Shaping a nanobody against a RelE/StbE family toxin

The starting design is a 123-residue nanobody that sits against a mostly helical face of its target, an addiction module toxin of the RelE/StbE family from Actinomycetes. Nothing here is measured: every structure and every outcome is a computed prediction.

Target sequence: MKIIFDTQFQADLRRLLRENPSIKHELEDLIDSIYEFEEVPESYNPHQLSHPRGMYSGYWELHLQEGKFDVILIYNYRYNIPVIRFVRIGSHNNLFHNGHR

Starting nanobody sequence: QVQLVESGGGVVQPGRSLRLSCAASGFTSNRGQMGWYRQAPGKQRELVASIDLGGGSTNYADSVKGRFTISRDNSKNTMYLQMNSLKPEDTAVYYCARAIRGFSLVDPLLSYWGQGTQVTVSS

Modelled complex:
Amino acid sequence: MKIIFDTQFQADLRRLLRENPSIKHELEDLIDSIYEFEEVPESYNPHQLSHPRGMYSGYWELHLQEGKFDVILIYNYRYNIPVIRFVRIGSHNNLFHNGHR
Amino acid sequence: QVQLVESGGGVVQPGRSLRLSCAASGFTSNRGQMGWYRQAPGKQRELVASIDLGGGSTNYADSVKGRFTISRDNSKNTMYLQMNSLKPEDTAVYYCARAIRGFSLVDPLLSYWGQGTQVTVSS
């Protein structure tokens, strides 16, 4: 399994870490879990985005901070390709502009 | 709780050697990049040396190549910087750093940091 970090994901992450440094350790736990189990653990509540007009339709969303705060990570994954691509991270409002979910 | 603790700094004469240590604790993996940064007074922090914990691949700043050697001991979760032929220009606070797994040490916001250890090279 390989994890790719998009340029926009890295920019999002830098912005988020200035406001919420605790995300750093949680993100590393997620990364380590993906490498160990070769999948996103269910504890992150992963689900596929299926809104027909959404810009991320067919991508996946997971939740950090046990869903207590609005911190989501949008990723792309395709069956039979051992690659997960981290695309965005942040609040639902910042990433979806009022409901592109 | 993740923690990086540096030791081994001090005051030495030019041409002498020092060995810095960085003890790491609280990390769930021994993979990723670790390295040493330094910051001289009035200067920006610069990457001095890095090591890939998985494969042991190393990189060095041009200013220290041939004089400094980065290494690690996985059994003790400790990274080292052997600094030979020290020059006054090497005077700085030296910081141990570890990147979030999968990132390089290039971005300091994407790394964990120690408190620093002072190295002073003077006649």

Residues are numbered sequentially along each chain, not by an antibody scheme. The binder's CDR3 loop makes most of the interface. Its Phe103, Leu109 and Leu110 cover target Phe5, Gln10, Leu13, Arg14 and Arg18, and its Asp107 forms a salt bridge with that Arg14. Binder Ile100, Arg101 and Tyr112 lie along the target stretch from Lys24 to Tyr35, while the backbones of binder Leu109 and Ser111 hydrogen-bond to target Lys24. From CDR1, Thr28 hydrogen-bonds to target Asp32.

Each mutant carries one or more swaps in the binder and is compared with the template, meaning the best design so far.

1. L110F enlarges a CDR3 leucine that rests against target Leu13. Could you advise whether this weakens or strengthens the predicted grip? It strengthens it, and the mutant becomes the template. Phe110 keeps the contact with target Leu13 and also reaches Gln10, Arg14 and Leu17. The ring probably fills this patch of helix more fully, outweighing the packing lost by binder Phe103 and Asp107.

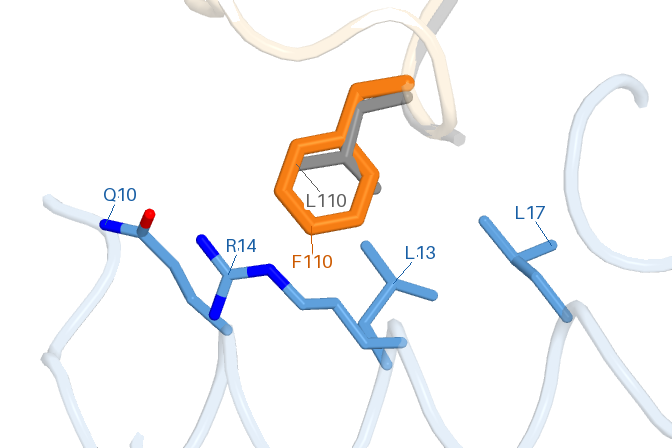
L110F is shown with the old side chain in gray, the new one in orange, and target Gln10, Leu13, Arg14 and Leu17 in blue. Only one of the repeated predictions is pictured each time, with dashes for its possible hydrogen bonds; the text counts only contacts that most of the models share.

2. L109I reshapes the neighboring leucine, which touches target Arg14 and Arg18. How does predicted affinity change? It rises, and the swap is carried forward. Ile109 exchanges target Arg18 for Leu17, keeping the Arg14 contact and the backbone bond to Lys24. Branching closer to the backbone may give it a better nonpolar fit against that leucine.

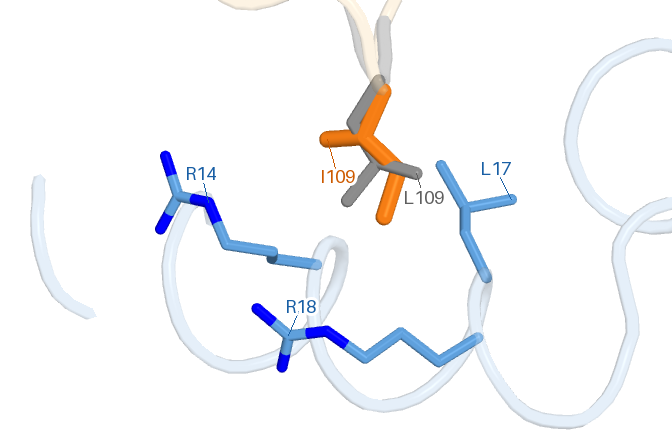
L109I is shown beside target Arg14, Leu17 and Arg18.

3. F103S, D107Q, I109E and S111E all fall in CDR3. In the template, Phe103 meets target Phe5 and Leu13, Asp107 pairs with target Arg14, Ile109 touches target Arg14 and Leu17, and the Ser111 backbone bonds to target Lys24. Would these swaps tighten or loosen the modelled grip? Loosen it greatly, so the template stays. The mutant cannot be placed reliably on the target, leaving its contacts unknown. Removing hydrophobic side chains along with a salt bridge is a plausible cause, but no single swap can be blamed.

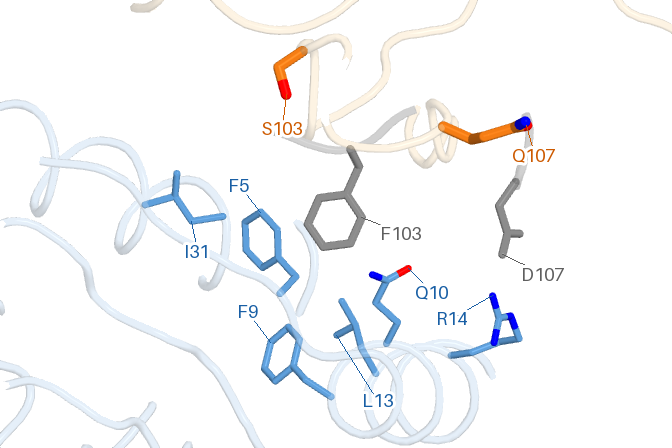
F103S and D107Q are shown with the mutant laid onto the template's pose, near target Phe5, Gln10, Leu13 and Arg14.

4. Y112Q replaces a CDR3 tyrosine that lies across target Lys24, His25 and Glu28, hydrogen-bonding to Glu28 and the Lys24 backbone. Can you say whether the predicted grip weakens or strengthens? It weakens sharply, and the swap is dropped. Gln112 touches only target Lys24, and binder Arg101 loses its backbone bond to target Glu28. A slim, flexible amide seems a poor substitute for a broad ring here.

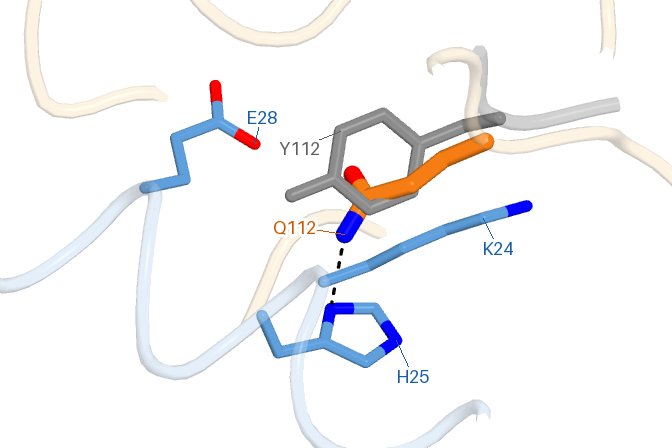
Y112Q is shown with target Lys24, His25 and Glu28.

5. G102W puts a tryptophan in place of a CDR3 glycine that just grazes target Phe5. What happens to predicted affinity? It falls steeply, and glycine stays. Trp102 contacts target Phe5, Ile31 and Tyr35, while binder Arg101 loses touch with Ile31. The added contacts do not explain the result. The loop may need glycine's small size or its freedom to adopt unusual backbone angles.

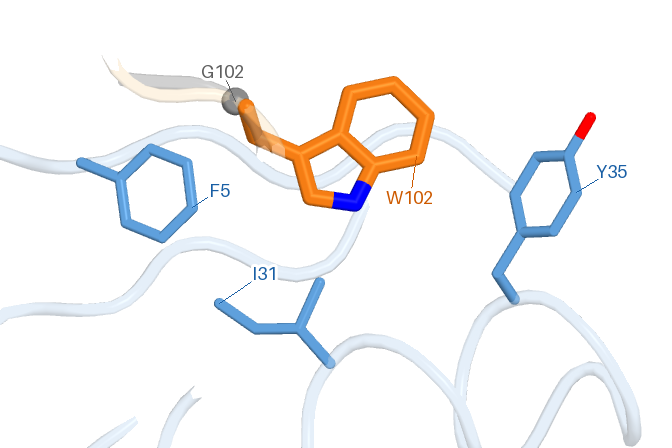
G102W is shown with target Phe5, Ile31 and Tyr35.

6. F110Y adds a hydroxyl to the binder ring seated among target Gln10, Leu13, Arg14 and Leu17. Would that tighten or loosen the computed grip? Loosen it, so phenylalanine is kept. Tyr110 hydrogen-bonds to the backbone of target Gln10 but gives up packing against Gln10 and Arg14. Accommodating the polar hydroxyl probably costs more than the bond returns.

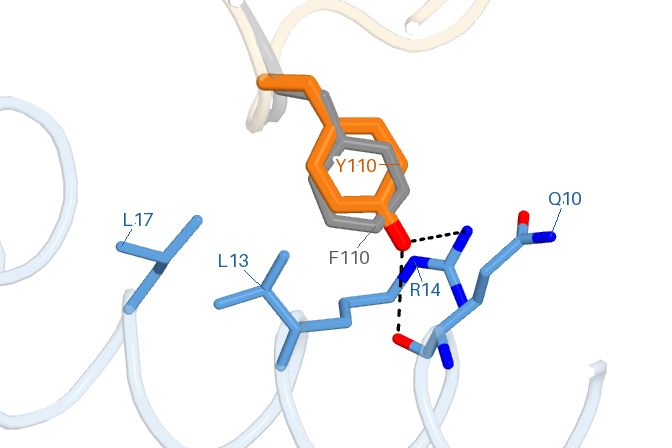
F110Y is shown among target Gln10, Leu13, Arg14 and Leu17.

7. Y112R brings a positive charge to the position where the binder's tyrosine covers target Lys24, His25 and Glu28. Could you tell whether this weakens or strengthens the predicted grip? It weakens it, and the template is unchanged. Arg112 forms a salt bridge with target Glu28 and a hydrogen bond with His25, but leaves Lys24. Binder Arg101 also loses its backbone bond to target Glu28 and its salt bridge with Asp32. The new charge pair apparently cannot make up for these losses and the missing ring.

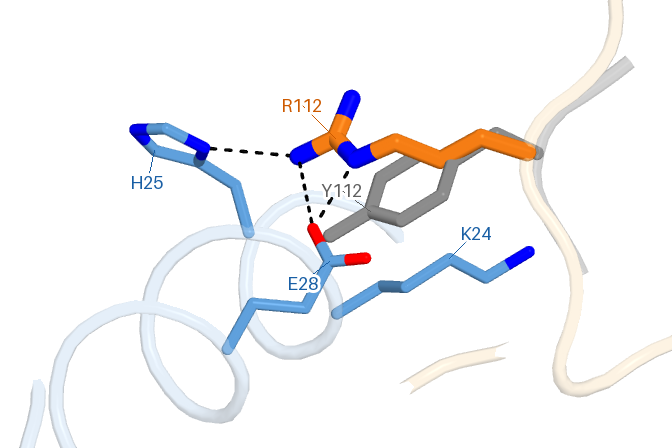
Y112R is shown beside target Lys24, His25 and Glu28.

8. R98K changes a CDR3 arginine with no steady target contact, and Y112F removes the hydroxyl from the tyrosine over target Lys24, His25 and Glu28. How does predicted affinity respond? It rises, and both swaps enter the template. Lys98 forms a salt bridge with target Glu28, while Phe112 retains the tyrosine's packing without its hydrogen bonds. Binder Ile100 shifts from target Glu28 to Leu27. Lysine may be supplying the polar partner while the ring supplies the surface, though neither swap can be credited separately.

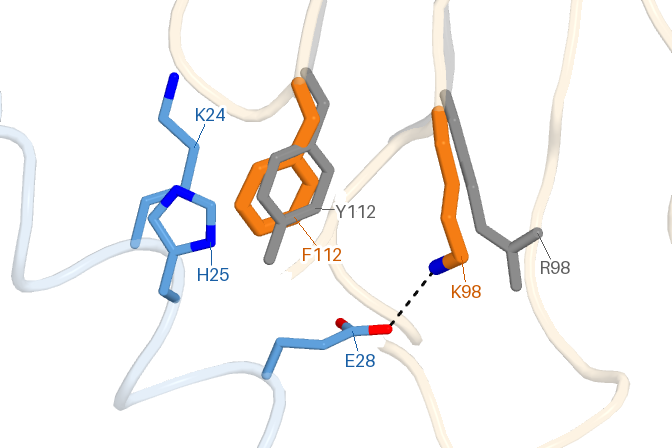
Y112F and R98K are shown with target Lys24, His25 and Glu28.

9. I100V shortens a CDR3 side chain touching target Lys24 and Leu27, and I109L restores leucine where isoleucine meets target Arg14 and Leu17. Would the pair tighten or loosen the expected grip? Loosen it considerably, and neither is kept. Val100 has the same partners as before, but Leu109 loses target Leu17. This agrees with the earlier preference for isoleucine at 109, although a less snug valine may also contribute.

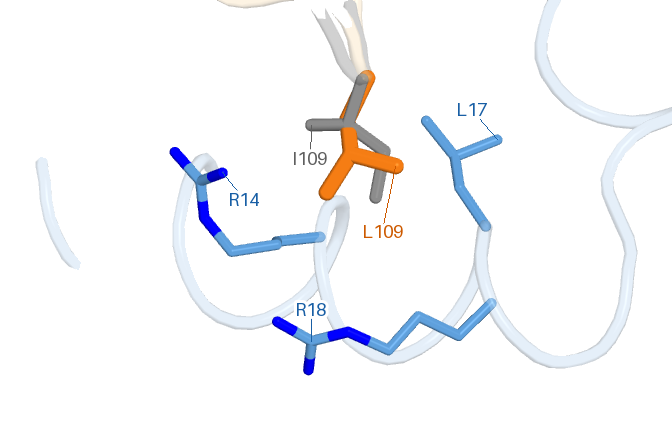
I109L is shown with target Arg14, Leu17 and Arg18.

10. F27L and S29G alter CDR1, where Phe27 brushes target Glu28 and Asp32 and Ser29 hydrogen-bonds to that aspartate. With them come F110Y, at the ring against target Gln10, Leu13, Arg14 and Leu17, and S111F, where the backbone bonds to target Lys24. Can you advise whether the predicted grip weakens or strengthens? Neither, it is essentially unchanged, and the template stays. Leu27 has no steady contact, Gly29 loses the hydrogen bond, and Tyr110 touches only the target leucines. Phe111 keeps its backbone bond, binder Ile109 loses its own, and binder Thr28 gains packing against target Asp32. Since F110Y alone was unfavorable, something may compensate, but the contacts do not make clear what.

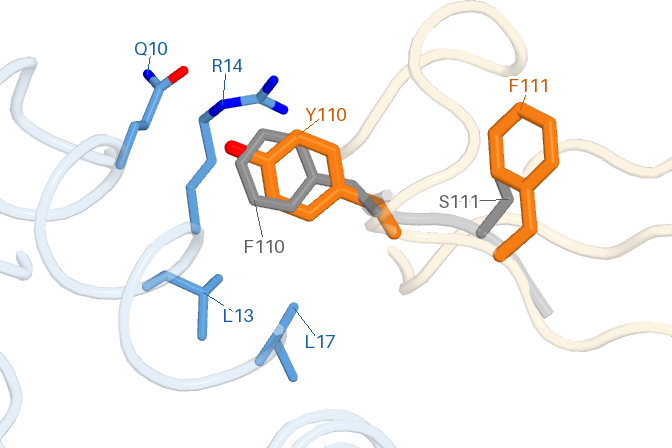
F110Y and S111F are shown with target Gln10, Leu13, Arg14 and Leu17.

11. R101A trims a CDR3 arginine that lies against target Ile31 and Tyr35 and forms a salt bridge with Asp32. What change in predicted affinity follows? It holds about steady, and the swap is not adopted. Ala101 keeps the backbone bond to target Glu28 and the contact with Ile31. Meanwhile binder Phe27, Ser29 and Arg31 gain contacts with target Glu28, Asp32 and Tyr35, respectively. CDR1 seems to take over what the long side chain was doing.

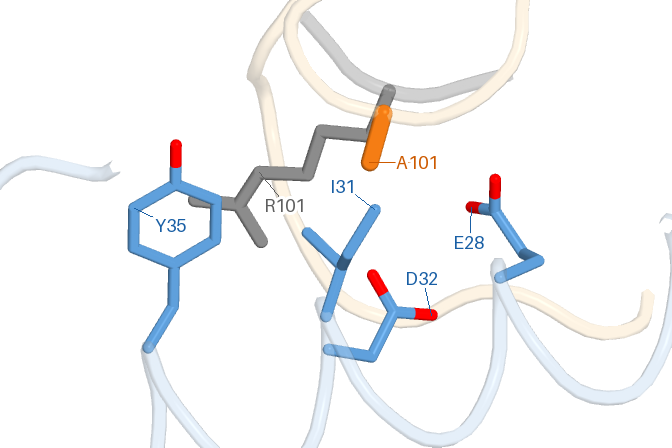
R101A is shown with target Glu28, Ile31, Asp32 and Tyr35.

12. I100L moves the branch point of the binder side chain touching target Lys24 and Leu27. Would it tighten or loosen the modelled grip? Neither, likely, so isoleucine remains. Leu100 holds on to target Leu27 and trades Lys24 for Glu28. This position appears to accept another hydrophobic side chain of the same size.

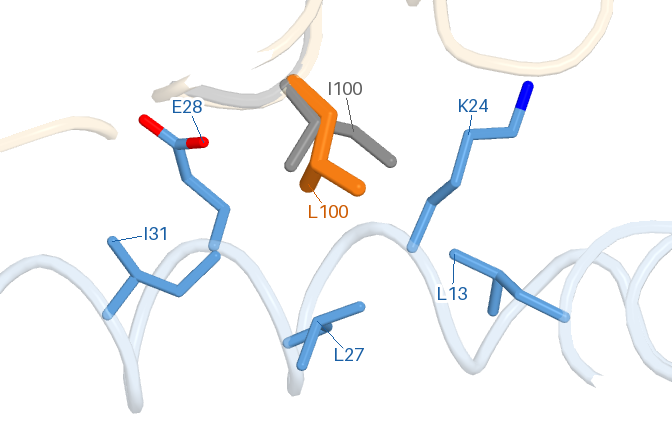
I100L is shown among target Leu13, Lys24, Leu27, Glu28 and Ile31.

13. T28H replaces the CDR1 threonine that hydrogen-bonds to target Asp32, and F103V shrinks the CDR3 ring that, in this template, meets target Phe5, Gln10 and Leu13. Could you judge whether the predicted grip weakens or strengthens? It weakens greatly, and both are discarded. His28 keeps the backbone bond to target Asp32 but replaces the side-chain bond with packing, and Val103 reaches only target Phe5. Valine is probably too short to span this patch, though the lost hydrogen bond may share the blame.

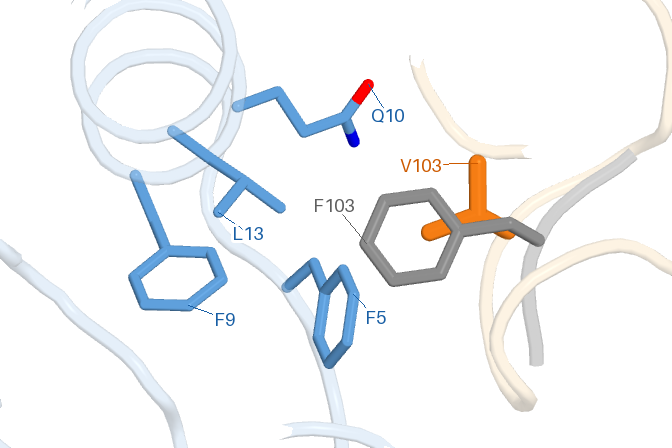
F103V is shown with target Phe5, Phe9, Gln10 and Leu13.

14. G102W is now made in the template carrying Lys98 and Phe112, where the glycine still only skims target Phe5. How does predicted affinity change in this setting? It falls a long way, and the template stands. Trp102 contacts only target Phe5 this time. Similar outcomes in both backgrounds support the inference that this part of the loop tolerates bulk poorly.

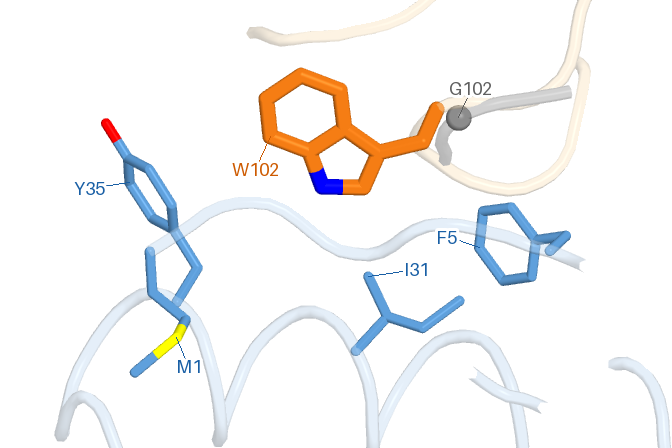
G102W is shown near target Met1, Phe5, Ile31 and Tyr35.

15. G102L puts leucine at that same glycine beside target Phe5, and F112D puts an acid in place of the ring over target Lys24, His25 and Glu28. Would they tighten or loosen the computed grip? Loosen it markedly, so neither goes forward. Leu102 reaches target Ile3, Phe5, Ile31 and Tyr35, while Asp112 exchanges the ring's packing for a salt bridge with target Lys24. Either swap could be costly: one removes the glycine, and the other removes the ring and brings a negative charge near target Glu28.

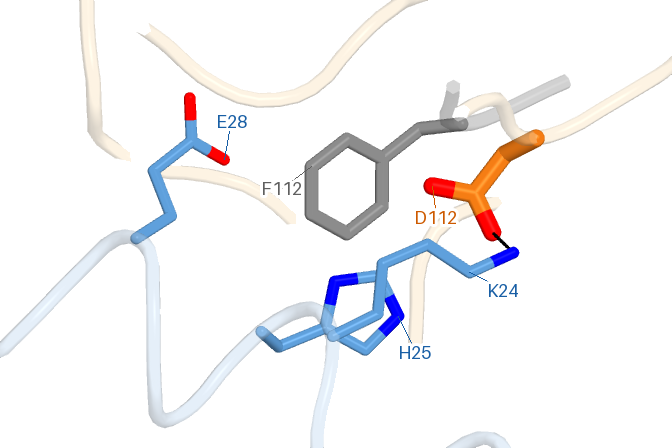
F112D is shown with target Lys24, His25 and Glu28.

16. R31K in CDR1 and S104D in CDR3 change residues with no steady target contact. Alongside them, R101A removes the side chain touching target Ile31, Asp32 and Tyr35, and S111L changes a residue whose backbone bonds to target Lys24. Can you say whether the predicted grip weakens or strengthens? It strengthens, and this mutant becomes the template. Binder Lys31 and Ser29 now rest against target Tyr35, and Ser29 gains a backbone bond to target Asp32 as binder Thr28 loses its side-chain bond there. Ala101 and Leu111 keep their backbone bonds, and Asp104 finds no steady partner. Closer engagement by CDR1 may help. R101A alone was about neutral, so the gain probably involves the other swaps, whose shares are unknown.

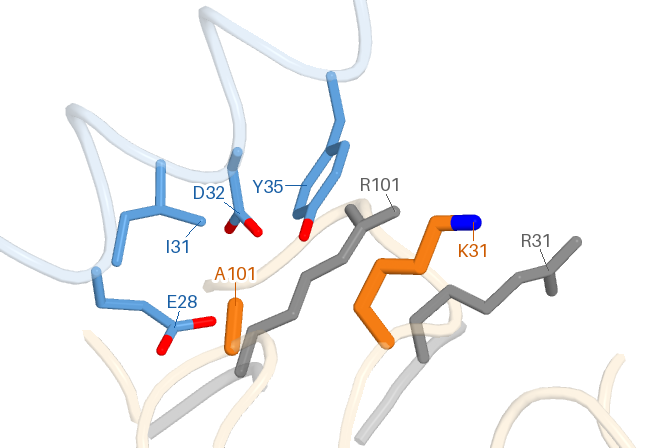
R101A and R31K are shown with target Glu28, Ile31, Asp32 and Tyr35.

17. T28Y and A101I enlarge binder residues whose backbones bond to target Asp32 and Glu28, respectively. F110W enlarges the ring against target Gln10, Leu13, Arg14 and Leu17, and F112Q removes the ring over target Lys24, His25 and Glu28. What becomes of predicted affinity? It falls sharply, and the template is retained. Tyr28 adds packing with target Asp32 and Glu36, and Ile101 with target Glu28, Asp32 and Tyr35. Trp110 loses target Gln10, while Gln112 keeps the ring's partners and hydrogen-bonds to target His25. These contacts do not explain so large a fall. Glutamine at 112 is a suspect because it was costly alone, but crowding by the larger residues is also possible.

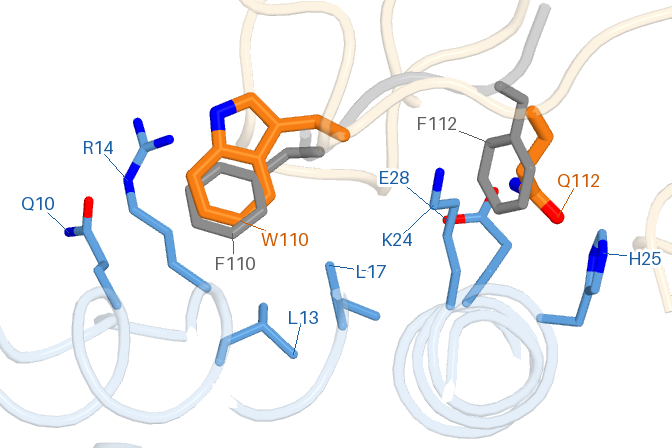
F110W and F112Q are shown with target Gln10, Leu13, Arg14, Leu17, Lys24, His25 and Glu28.

The best design overall is mutant 16, which differs from the start by R31K, R98K, R101A, S104D, L109I, L110F, S111L and Y112F. It is predicted to bind far better than the starting design, and its interface is modelled with confidence.

Final nanobody sequence: QVQLVESGGGVVQPGRSLRLSCAASGFTSNKGQMGWYRQAPGKQRELVASIDLGGGSTNYADSVKGRFTISRDNSKNTMYLQMNSLKPEDTAVYYCAKAIAGFDLVDPIFLFWGQGTQVTVSS

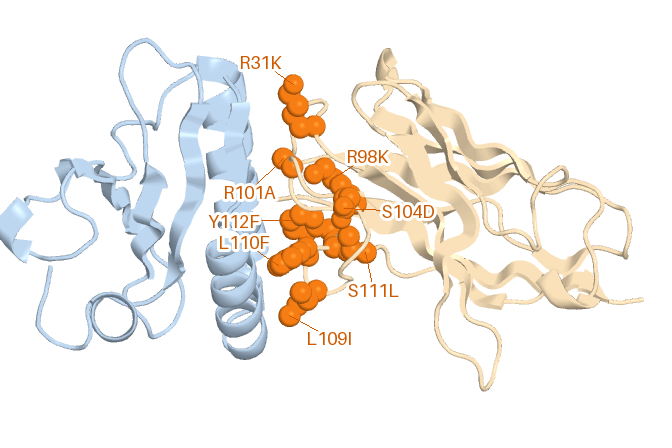
The final complex is shown with the target in pale blue, the binder in pale orange, and the side chains that differ from the start as orange spheres.

Against this target, the predictions favor a CDR3 with closely fitted hydrophobic side chains. The clearest cases are binder Phe110 and Ile109, each an improvement alone, on the helix bearing target Leu13, Arg14 and Leu17. Binder Phe103 extends this patch to target Phe5, and binder Asp107 pairs with target Arg14, though both were changed only in combinations. At binder position 100, isoleucine or leucine suits target Leu27.

Over target Lys24, His25 and Glu28, the predictions favor an aromatic ring at binder position 112, best seen as phenylalanine accompanied by Lys98. Binder positions 101 and 111 hydrogen-bond through their backbones and allow more varied side chains. Alanine suffices at 101 when CDR1 covers target Asp32 and Tyr35.

The predictions argue against bulk in place of binder Gly102, a polar or charged replacement for the ring at 112, and tyrosine as a lone swap at 110. Mutants that shrink 100 or 103 also fare poorly, with the cause less certain. An added contact, hydrogen bond or salt bridge is no assurance of higher predicted affinity when it displaces a residue that already fits.